# Fitting a nanobody to SufR

A tryptophan sits on a strand of SufR, a cyanobacterial regulator of iron-sulfur cluster biosynthesis, with an arginine on a helix close by. Our starting nanobody (VHH) meets this pair with its CDR2 loop, while CDR1 and CDR3 reach across the neighbouring surface.

Target: MESTTGIVASSTTKEEILRYLVRRAGATAQEIAGDFEISAQAVRRHLKDLEEEGLVQFQMVRGGMGRPQHTYELTARGRSRLPAGYDRLAVGLLGSLLGTLPPEQAEQVLHKHWQDKGEAYARLLGAAPLGDRLARLAGLRREEGYVVAWQMGADGAGLYTEFNCAIARVAESFPGVCGHELTMFGAALPDCEVTRTHWTMGGDPRCGYRMVPR

Starting nanobody: QVQLVESGGGVVQPGRSLRLSCAASGSTSSIIMMGWYRQAPGKQRELVASIVTADGYTNYADSVKGRFTISRDNSKNTMYLQMNSLKPEDTAVYYCYAYTLEVLDDEWVLGNDYWGQGTQVTVSS

Backbone model:
Amino acid sequence: MESTTGIVASSTTKEEILRYLVRRAGATAQEIAGDFEISAQAVRRHLKDLEEEGLVQFQMVRGGMGRPQHTYELTARGRSRLPAGYDRLAVGLLGSLLGTLPPEQAEQVLHKHWQDKGEAYARLLGAAPLGDRLARLAGLRREEGYVVAWQMGADGAGLYTEFNCAIARVAESFPGVCGHELTMFGAALPDCEVTRTHWTMGGDPRCGYRMVPR
Amino acid sequence: QVQLVESGGGVVQPGRSLRLSCAASGSTSSIIMMGWYRQAPGKQRELVASIVTADGYTNYADSVKGRFTISRDNSKNTMYLQMNSLKPEDTAVYYCYAYTLEVLDDEWVLGNDYWGQGTQVTVSS
């Protein structure tokens, strides 16, 4: 058996159309085609696919010629699918702050952020049995872009793994960010002891946790 | 300690369908996720689809959504990939993948990746 890792995503014309639409209040297929090296007919085909995926929607808007036109815009789901420039902004801001603050203060800021995030999860998870809370936590993390697998063990403990780091760009520049996710999960499950089983900075491409009720 | 055996690859014309199968054996109760990856000539291996054991959550690459369906028969420890409306771009070696977590001796947890040998899918006229 061979053990390998490596998932490479590539940009597509559909992703380029989504990025175009994030900067516009709406656009027709003709307007989009004007900025791309493809026909308006090809753009319409991509827009239909994106609409069927729930990523864009259209309205009929009357143009100056009396014939209505489809004006396409992103749905909320479409906006959440874009790799946003916010990860570059976040890395730049963290770099400036961490380069200015003494290391102890920088650590306190990161700890507070992740603690607060975990406490917010705890409020959303409620007091249900651990298995139900893990299913719900997996759903919340999946909405944030994580690929999550989990399982209840025979001993009543939870095993929880994230296969990608949605903030990988941030983690590459600031490895302590991955360390603070343990803090976040501990706060999310205050009735559990949460320990790390494996993580990206330890050579594994994934981050794993064991969650044992107290 | 998991063995994965793929089957179902072949040569097909565009627009046709194939169904890949992956039979898992060994310590299969420790599998928490299975999936299919593919590697086209000159490209890196990429995720096609995955399925989580505990809740059945599926994930798909954008290029195959709506055309491919991953499923698992837990009673047979077999995972399937139904590939419909095949395109020349789907030509690749397809690998079965499994990720396991095993609790060793009270507190230790071991995570492992397992890969099949791969099965060729070729879509051409």

The tryptophan is Trp150 and the arginine is Arg142. Both chains are numbered sequentially, so nanobody positions follow no antibody scheme. Every structure and every effect on binding here is a computer's judgement, not a measurement. Each design is built from, and compared with, the current lead, which at first is the starting nanobody.

## 1. What happens with leucine at position 55?

D55L replaces the nanobody's Asp55, in CDR2, which forms a salt bridge with the target's Arg142 and both hydrogen-bonds to and rests against Trp150.

Result: Predicted binding is much weaker, and no reliable pose emerges. Leucine is similar in size but can make neither polar interaction, which probably explains the loss.

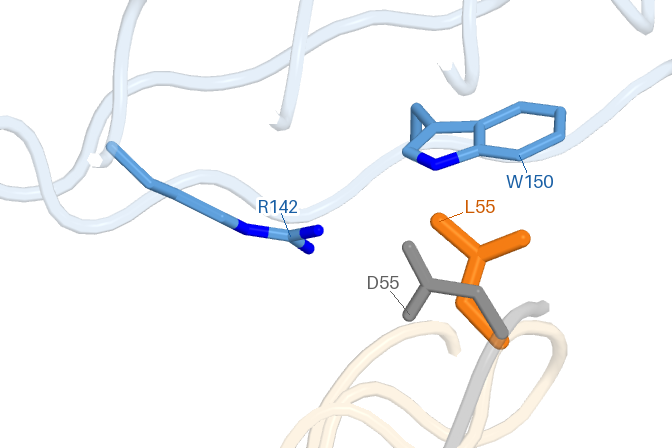
D55L overlaid on the lead's pose near Arg142 and Trp150, with the old side chain gray, the new one orange and target residues blue. Only one of the repeated predictions is pictured each time, with dashes for its possible hydrogen bonds; the text follows the consensus of the predictions, so the two can differ.

## 2. How do mutations in CDR2 and CDR3 combine?

D55N/Y97M/D113G changes Asp55 along with the nanobody's Tyr97 and Asp113. These CDR3 residues hold the target's Arg206 by a hydrogen bond and a salt bridge, respectively.

Result: The predicted effect is strongly negative, leaving the pose uncertain. Partners of both arginines disappear together, so no single mutation can be blamed.

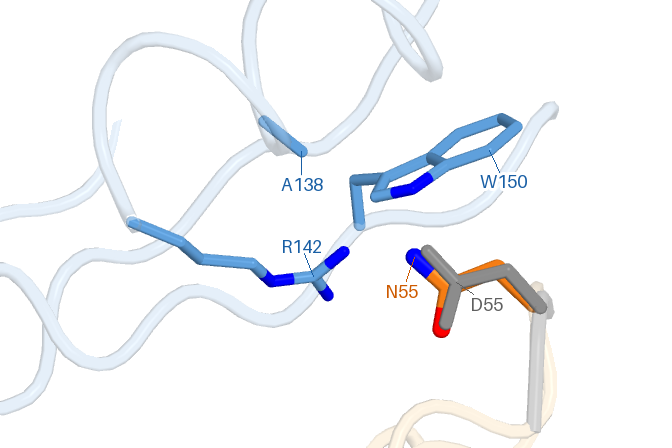
D55N overlaid on the lead's pose near Arg142 and Trp150.

## 3. What does tryptophan do at position 109?

V109W enlarges a CDR3 valine that lies against the target's Leu159 and Thr197.

Result: This design is expected to be a much weaker binder. It has no dependable pose to inspect, but the large ring may crowd a spot that suits valine.

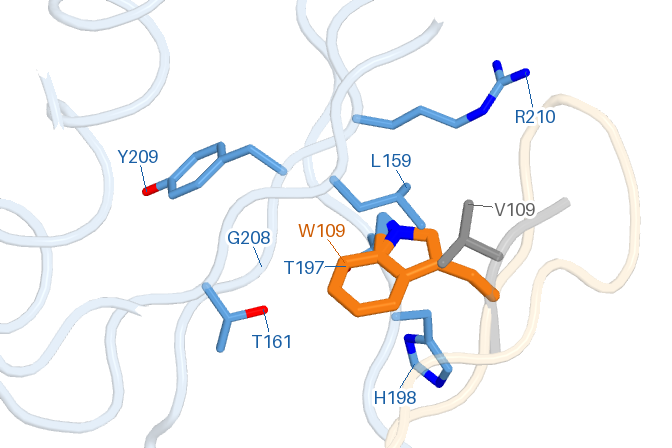
V109W beside the target's Leu159, Thr197 and His198.

## 4. Can an amide stand in for Asp113?

D113N keeps the shape of the nanobody residue paired with Arg206 but removes its charge.

Result: Predicted binding is weaker, with no settled pose. So small a change in shape suggests that the charge itself matters.

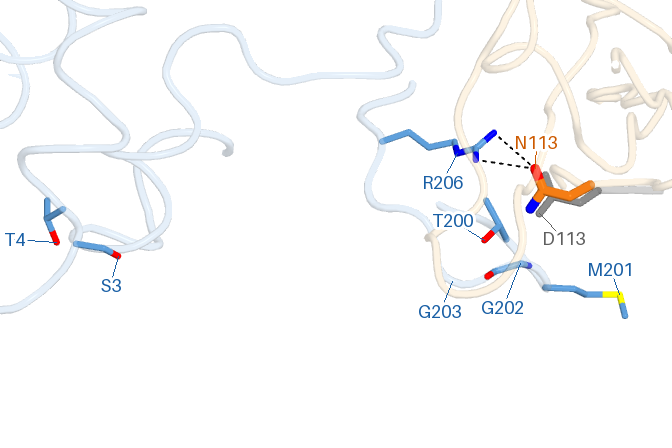
D113N near the target's Arg206.

## 5. How does methionine fare at position 55?

D55M puts a flexible, nonpolar chain in place of the aspartate that engages Arg142 and Trp150.

Result: The predicted effect is negative, though less so than with leucine, and the placement is again uncertain. Flexibility seems unable to make up for the missing carboxylate.

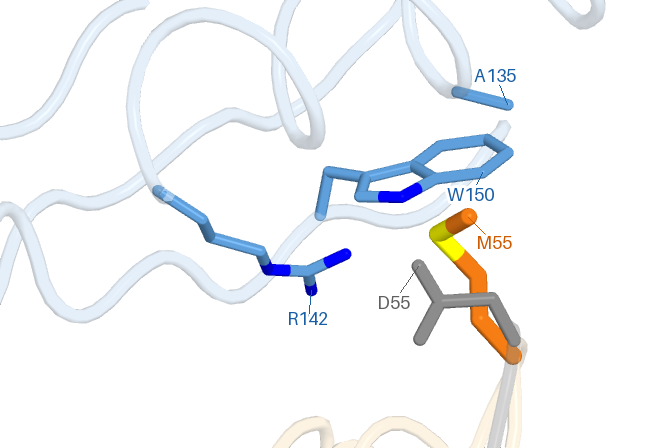
D55M overlaid on the lead's pose near Arg142 and Trp150.

## 6. And glutamate?

D55E keeps the charge facing Arg142 and Trp150 but lengthens the side chain by one carbon.

Result: Predicted binding is far weaker, without a trustworthy pose. Charge alone appears insufficient: the carboxylate probably has to sit at aspartate's reach.

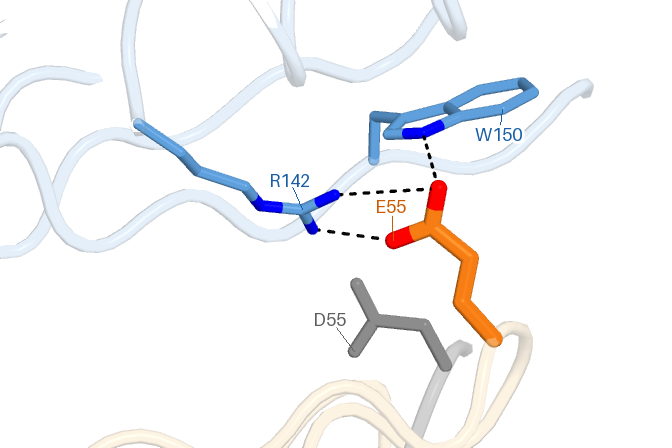
D55E beside the target's Arg142 and Trp150.

## 7. What about a ring at position 113?

D113Y trades the salt bridge to Arg206 for tyrosine, whose ring can in principle stack with arginine.

Result: A weaker binder is expected, and no clear pose forms. As with asparagine, the lost charge is the likely cause.

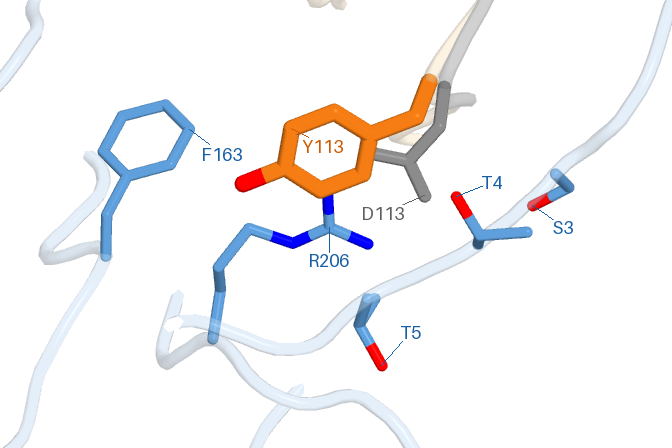
D113Y overlaid on the lead's pose near Phe163 and Arg206.

## 8. How does tyrosine sit in CDR1?

I32Y replaces the nanobody's Ile32, which packs against the target's Ala149 and Gln151.

Result: The predicted effect is negative. With the pose unresolved, we can only suspect that a rigid ring fits poorly against this strand.

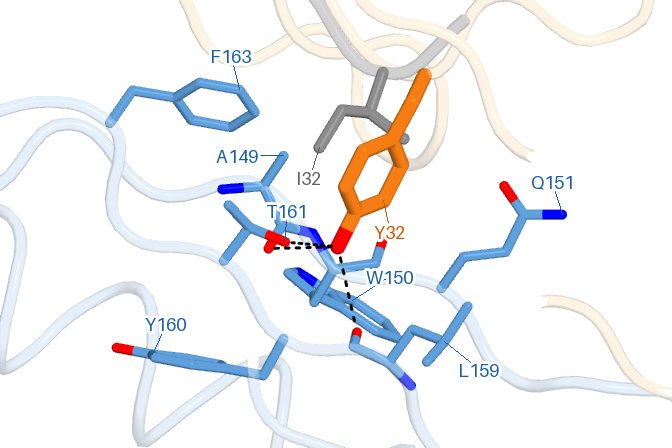
I32Y near the target's Ala149, Gln151 and Leu159.

## 9. What does tryptophan do at position 57?

Y57W enlarges the CDR2 aromatic that leans on the target's Arg142.

Result: Predicted binding is stronger, and this becomes the current lead. The pose shifts, and Trp57 touches Val147 as well as Arg142. Its broader ring plausibly covers the arginine while reaching extra nonpolar surface.

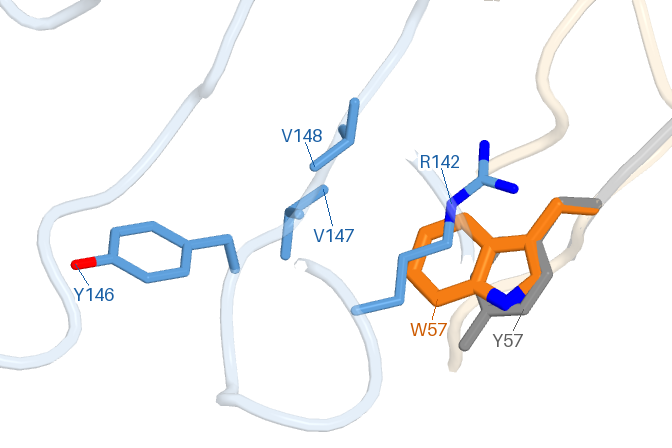
Y57W beside the target's Arg142 and Val147.

## 10. What follows from changing positions 57, 99 and 113?

W57Y/Y99F/D113Q restores tyrosine where Trp57 meets Arg142 and Val147, and neutralizes Arg206's partner, Asp113. It also strips the hydroxyl from CDR3's Tyr99, which hydrogen-bonds to the target's His198 and packs against Phe163 and Arg206.

Result: The design is expected to bind much more weakly and has no convincing pose. Earlier comparisons favor both Trp57 and Asp113, so the hydroxyl's own contribution stays unknown.

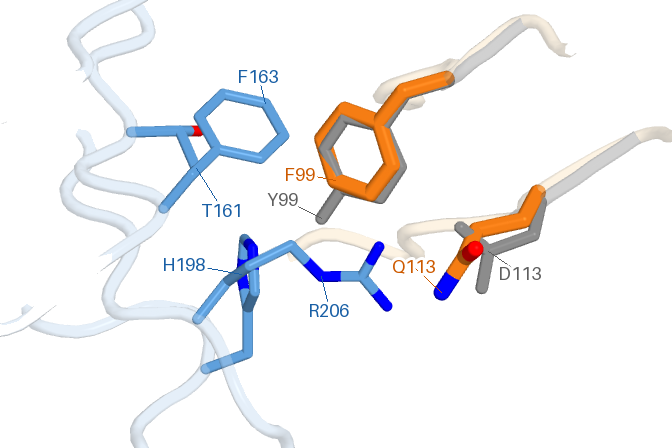
Y99F/D113Q overlaid on the lead's pose near His198 and Arg206.

## 11. How does V109W behave alongside Trp57?

V109W returns, now in a lead whose Val109 contacts only the target's Thr197.

Result: Predicted binding is weaker. Trp109 keeps Thr197 and reaches Arg210, but the pose moves. Accommodating the ring may cost more than the added contact repays.

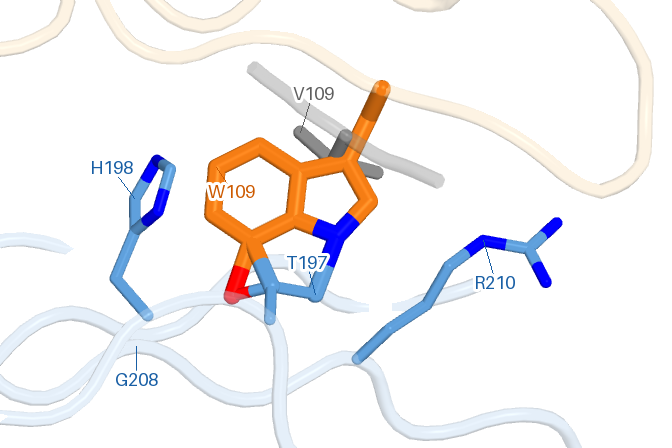
V109W near Thr197 and Arg210, with the lead overlaid on the new pose.

## 12. What about an acid at position 57?

W57D replaces the ring lying on Arg142 and Val147 with a possible charge partner for the arginine.

Result: The predicted effect is strongly negative, with no reliable pose. Asp55 already pairs with Arg142 in the lead, and position 57 seems to need a broad surface instead.

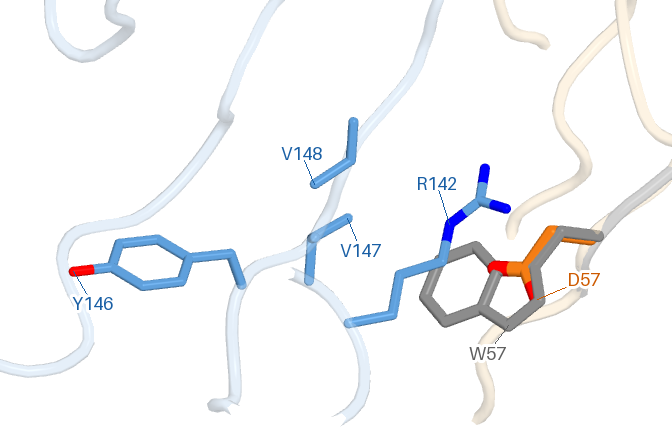
W57D overlaid on the lead's pose near Arg142 and Val147.

## 13. How does methionine fare at position 52?

V52M lengthens a CDR2 valine that touches the target's Ala149.

Result: This is expected to be a stronger binder and takes over as the current lead. Met52 keeps Ala149 and adds Val148 and Phe163, probably filling space that valine cannot reach. The gain comes despite Ile32 losing contact with the target's Gln151, and Ala54 with its Trp150.

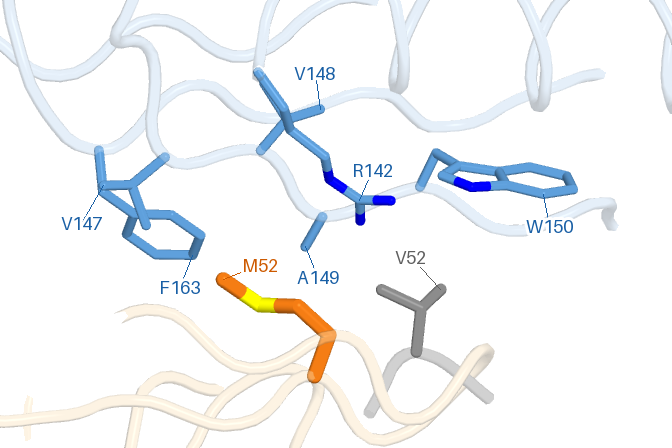
V52M beside the target's Val148, Ala149 and Phe163.

## 14. What do nonpolar swaps in CDR1 and CDR3 do?

I32L/L101M/G111A alters Ile32, now against the target's Ala149 and Phe163, and Leu101, against its Leu159 and His198. Gly111 only grazes the target's Trp199.

Result: The predicted effect is positive, making this the current lead. In a shifted pose, Leu32 contacts Ala149, Trp150, Gln151 and Leu159, Met101 lies on Leu159 and Thr197, and Ala111 just brushes His198.

The backbones of the nanobody's Ser29 and Ile31 now hydrogen-bond to Gln151, and its Ala54 regains Trp150, though Met52 leaves Phe163. A closer CDR1 fit may explain the gain, but credit cannot be divided among the mutations.

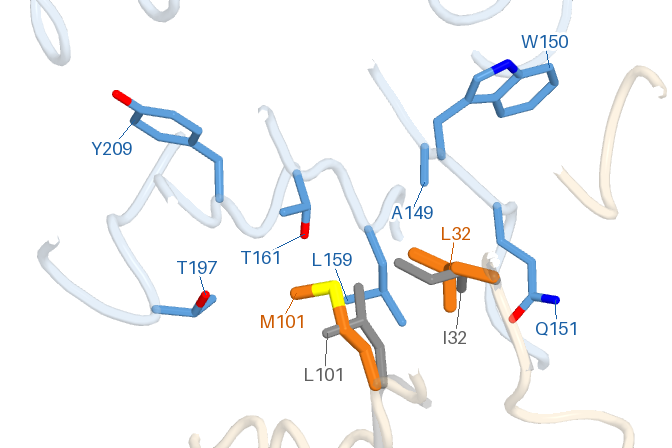
I32L/L101M near Ala149, Gln151, Leu159 and Thr197, with the previous lead overlaid on the new pose.

## 15. How do polar CDR3 residues combine with Tyr57?

W57Y/V103Q/V109E shrinks the ring on Arg142 and Val147 and replaces two CDR3 valines. Both touch the target's Leu159, and Val109 also meets Thr197 and Arg210.

Result: Predicted binding is weaker. The pose shifts, Tyr57 loses Val147, Gln103 makes no lasting contact, and Glu109 merely skims Thr197 and His198. Lost nonpolar packing is a plausible cause, though the reversion at 57 could account for it alone.

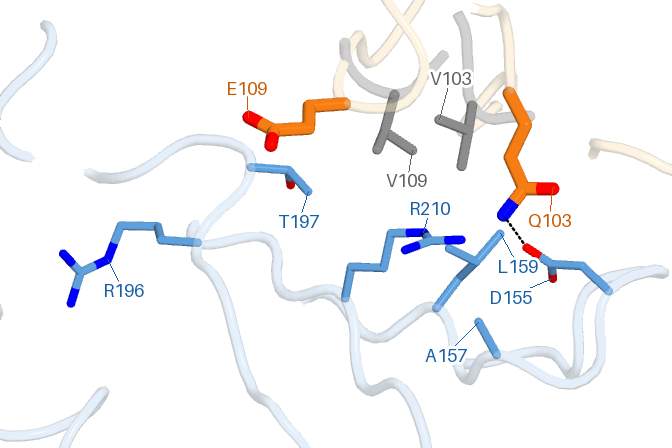
V103Q/V109E near the target's Leu159, Thr197 and Arg210.

## 16. What happens with a mutation in each CDR?

I31S/M52I/Y99L changes Ile31, whose backbone bonds to the target's Gln151, and Met52, which lies on Val148 and Ala149. Tyr99 hydrogen-bonds to Thr161 and His198 and packs against Thr161, Phe163 and Arg206.

Result: A far weaker binder is expected. As the pose shifts, Ser31 scarcely reaches Gln151, Ile52 keeps only Ala149, and Leu99 only Phe163. Ser29 and Leu32 also lose Gln151, and Met101 loses Thr197. Removing tyrosine's network looks costly, but that mutation is not isolated.

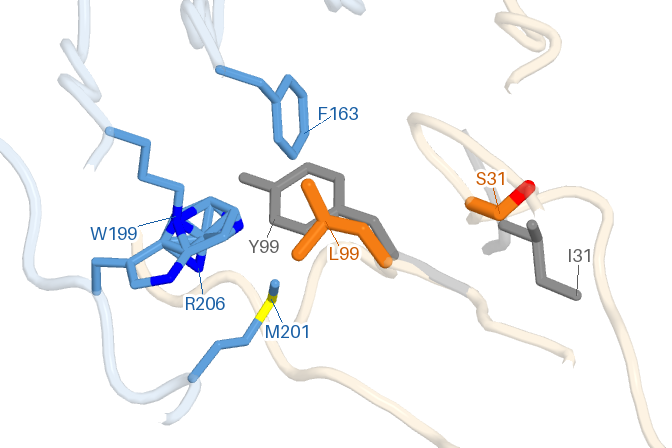
I31S/Y99L, with the target's Phe163 and Arg206 drawn and the lead overlaid on the new pose.

## What SufR wants from a binder

The best design overall is design 14, carrying I32L/V52M/Y57W/L101M/G111A. Its interface is modelled with confidence, and its predicted binding is much stronger than the starting nanobody's.

Final nanobody: QVQLVESGGGVVQPGRSLRLSCAASGSTSSILMMGWYRQAPGKQRELVASIMTADGWTNYADSVKGRFTISRDNSKNTMYLQMNSLKPEDTAVYYCYAYTMEVLDDEWVLANDYWGQGTQVTVSS

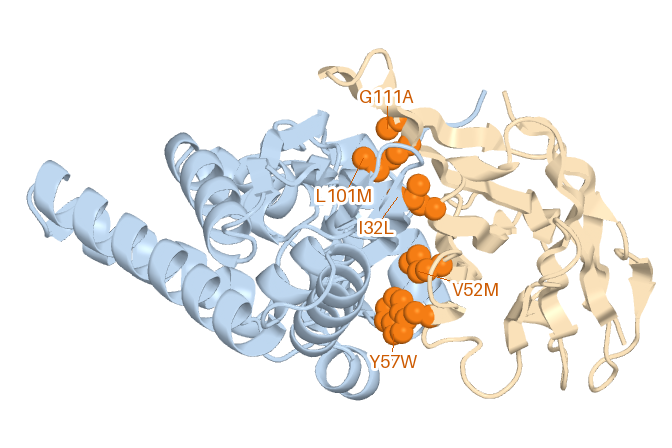
The final complex, with SufR pale blue, the nanobody pale orange and the mutated side chains as orange spheres.

The predictions favor an aspartate for each contacted arginine: the nanobody's Asp55 for Arg142 and nearby Trp150, and its Asp113 for Arg206. They also favor broad Trp57 over the target's Arg142 and Val147, and long, nonpolar Met52 against Val148 and Ala149.

Other preferences rest on combined mutations and are less certain. The nanobody's Leu32, Met101, Val103 and Val109 give the target's Leu159 aliphatic cover, while the CDR1 backbone bonds to Gln151. Tyr99 offers a ring to Phe163 and Arg206, and hydrogen bonds to Thr161 and His198.

The predictions argue against neutralizing either aspartate, lengthening Asp55, putting an acid at position 57, or placing bulky aromatics at 32 or 109.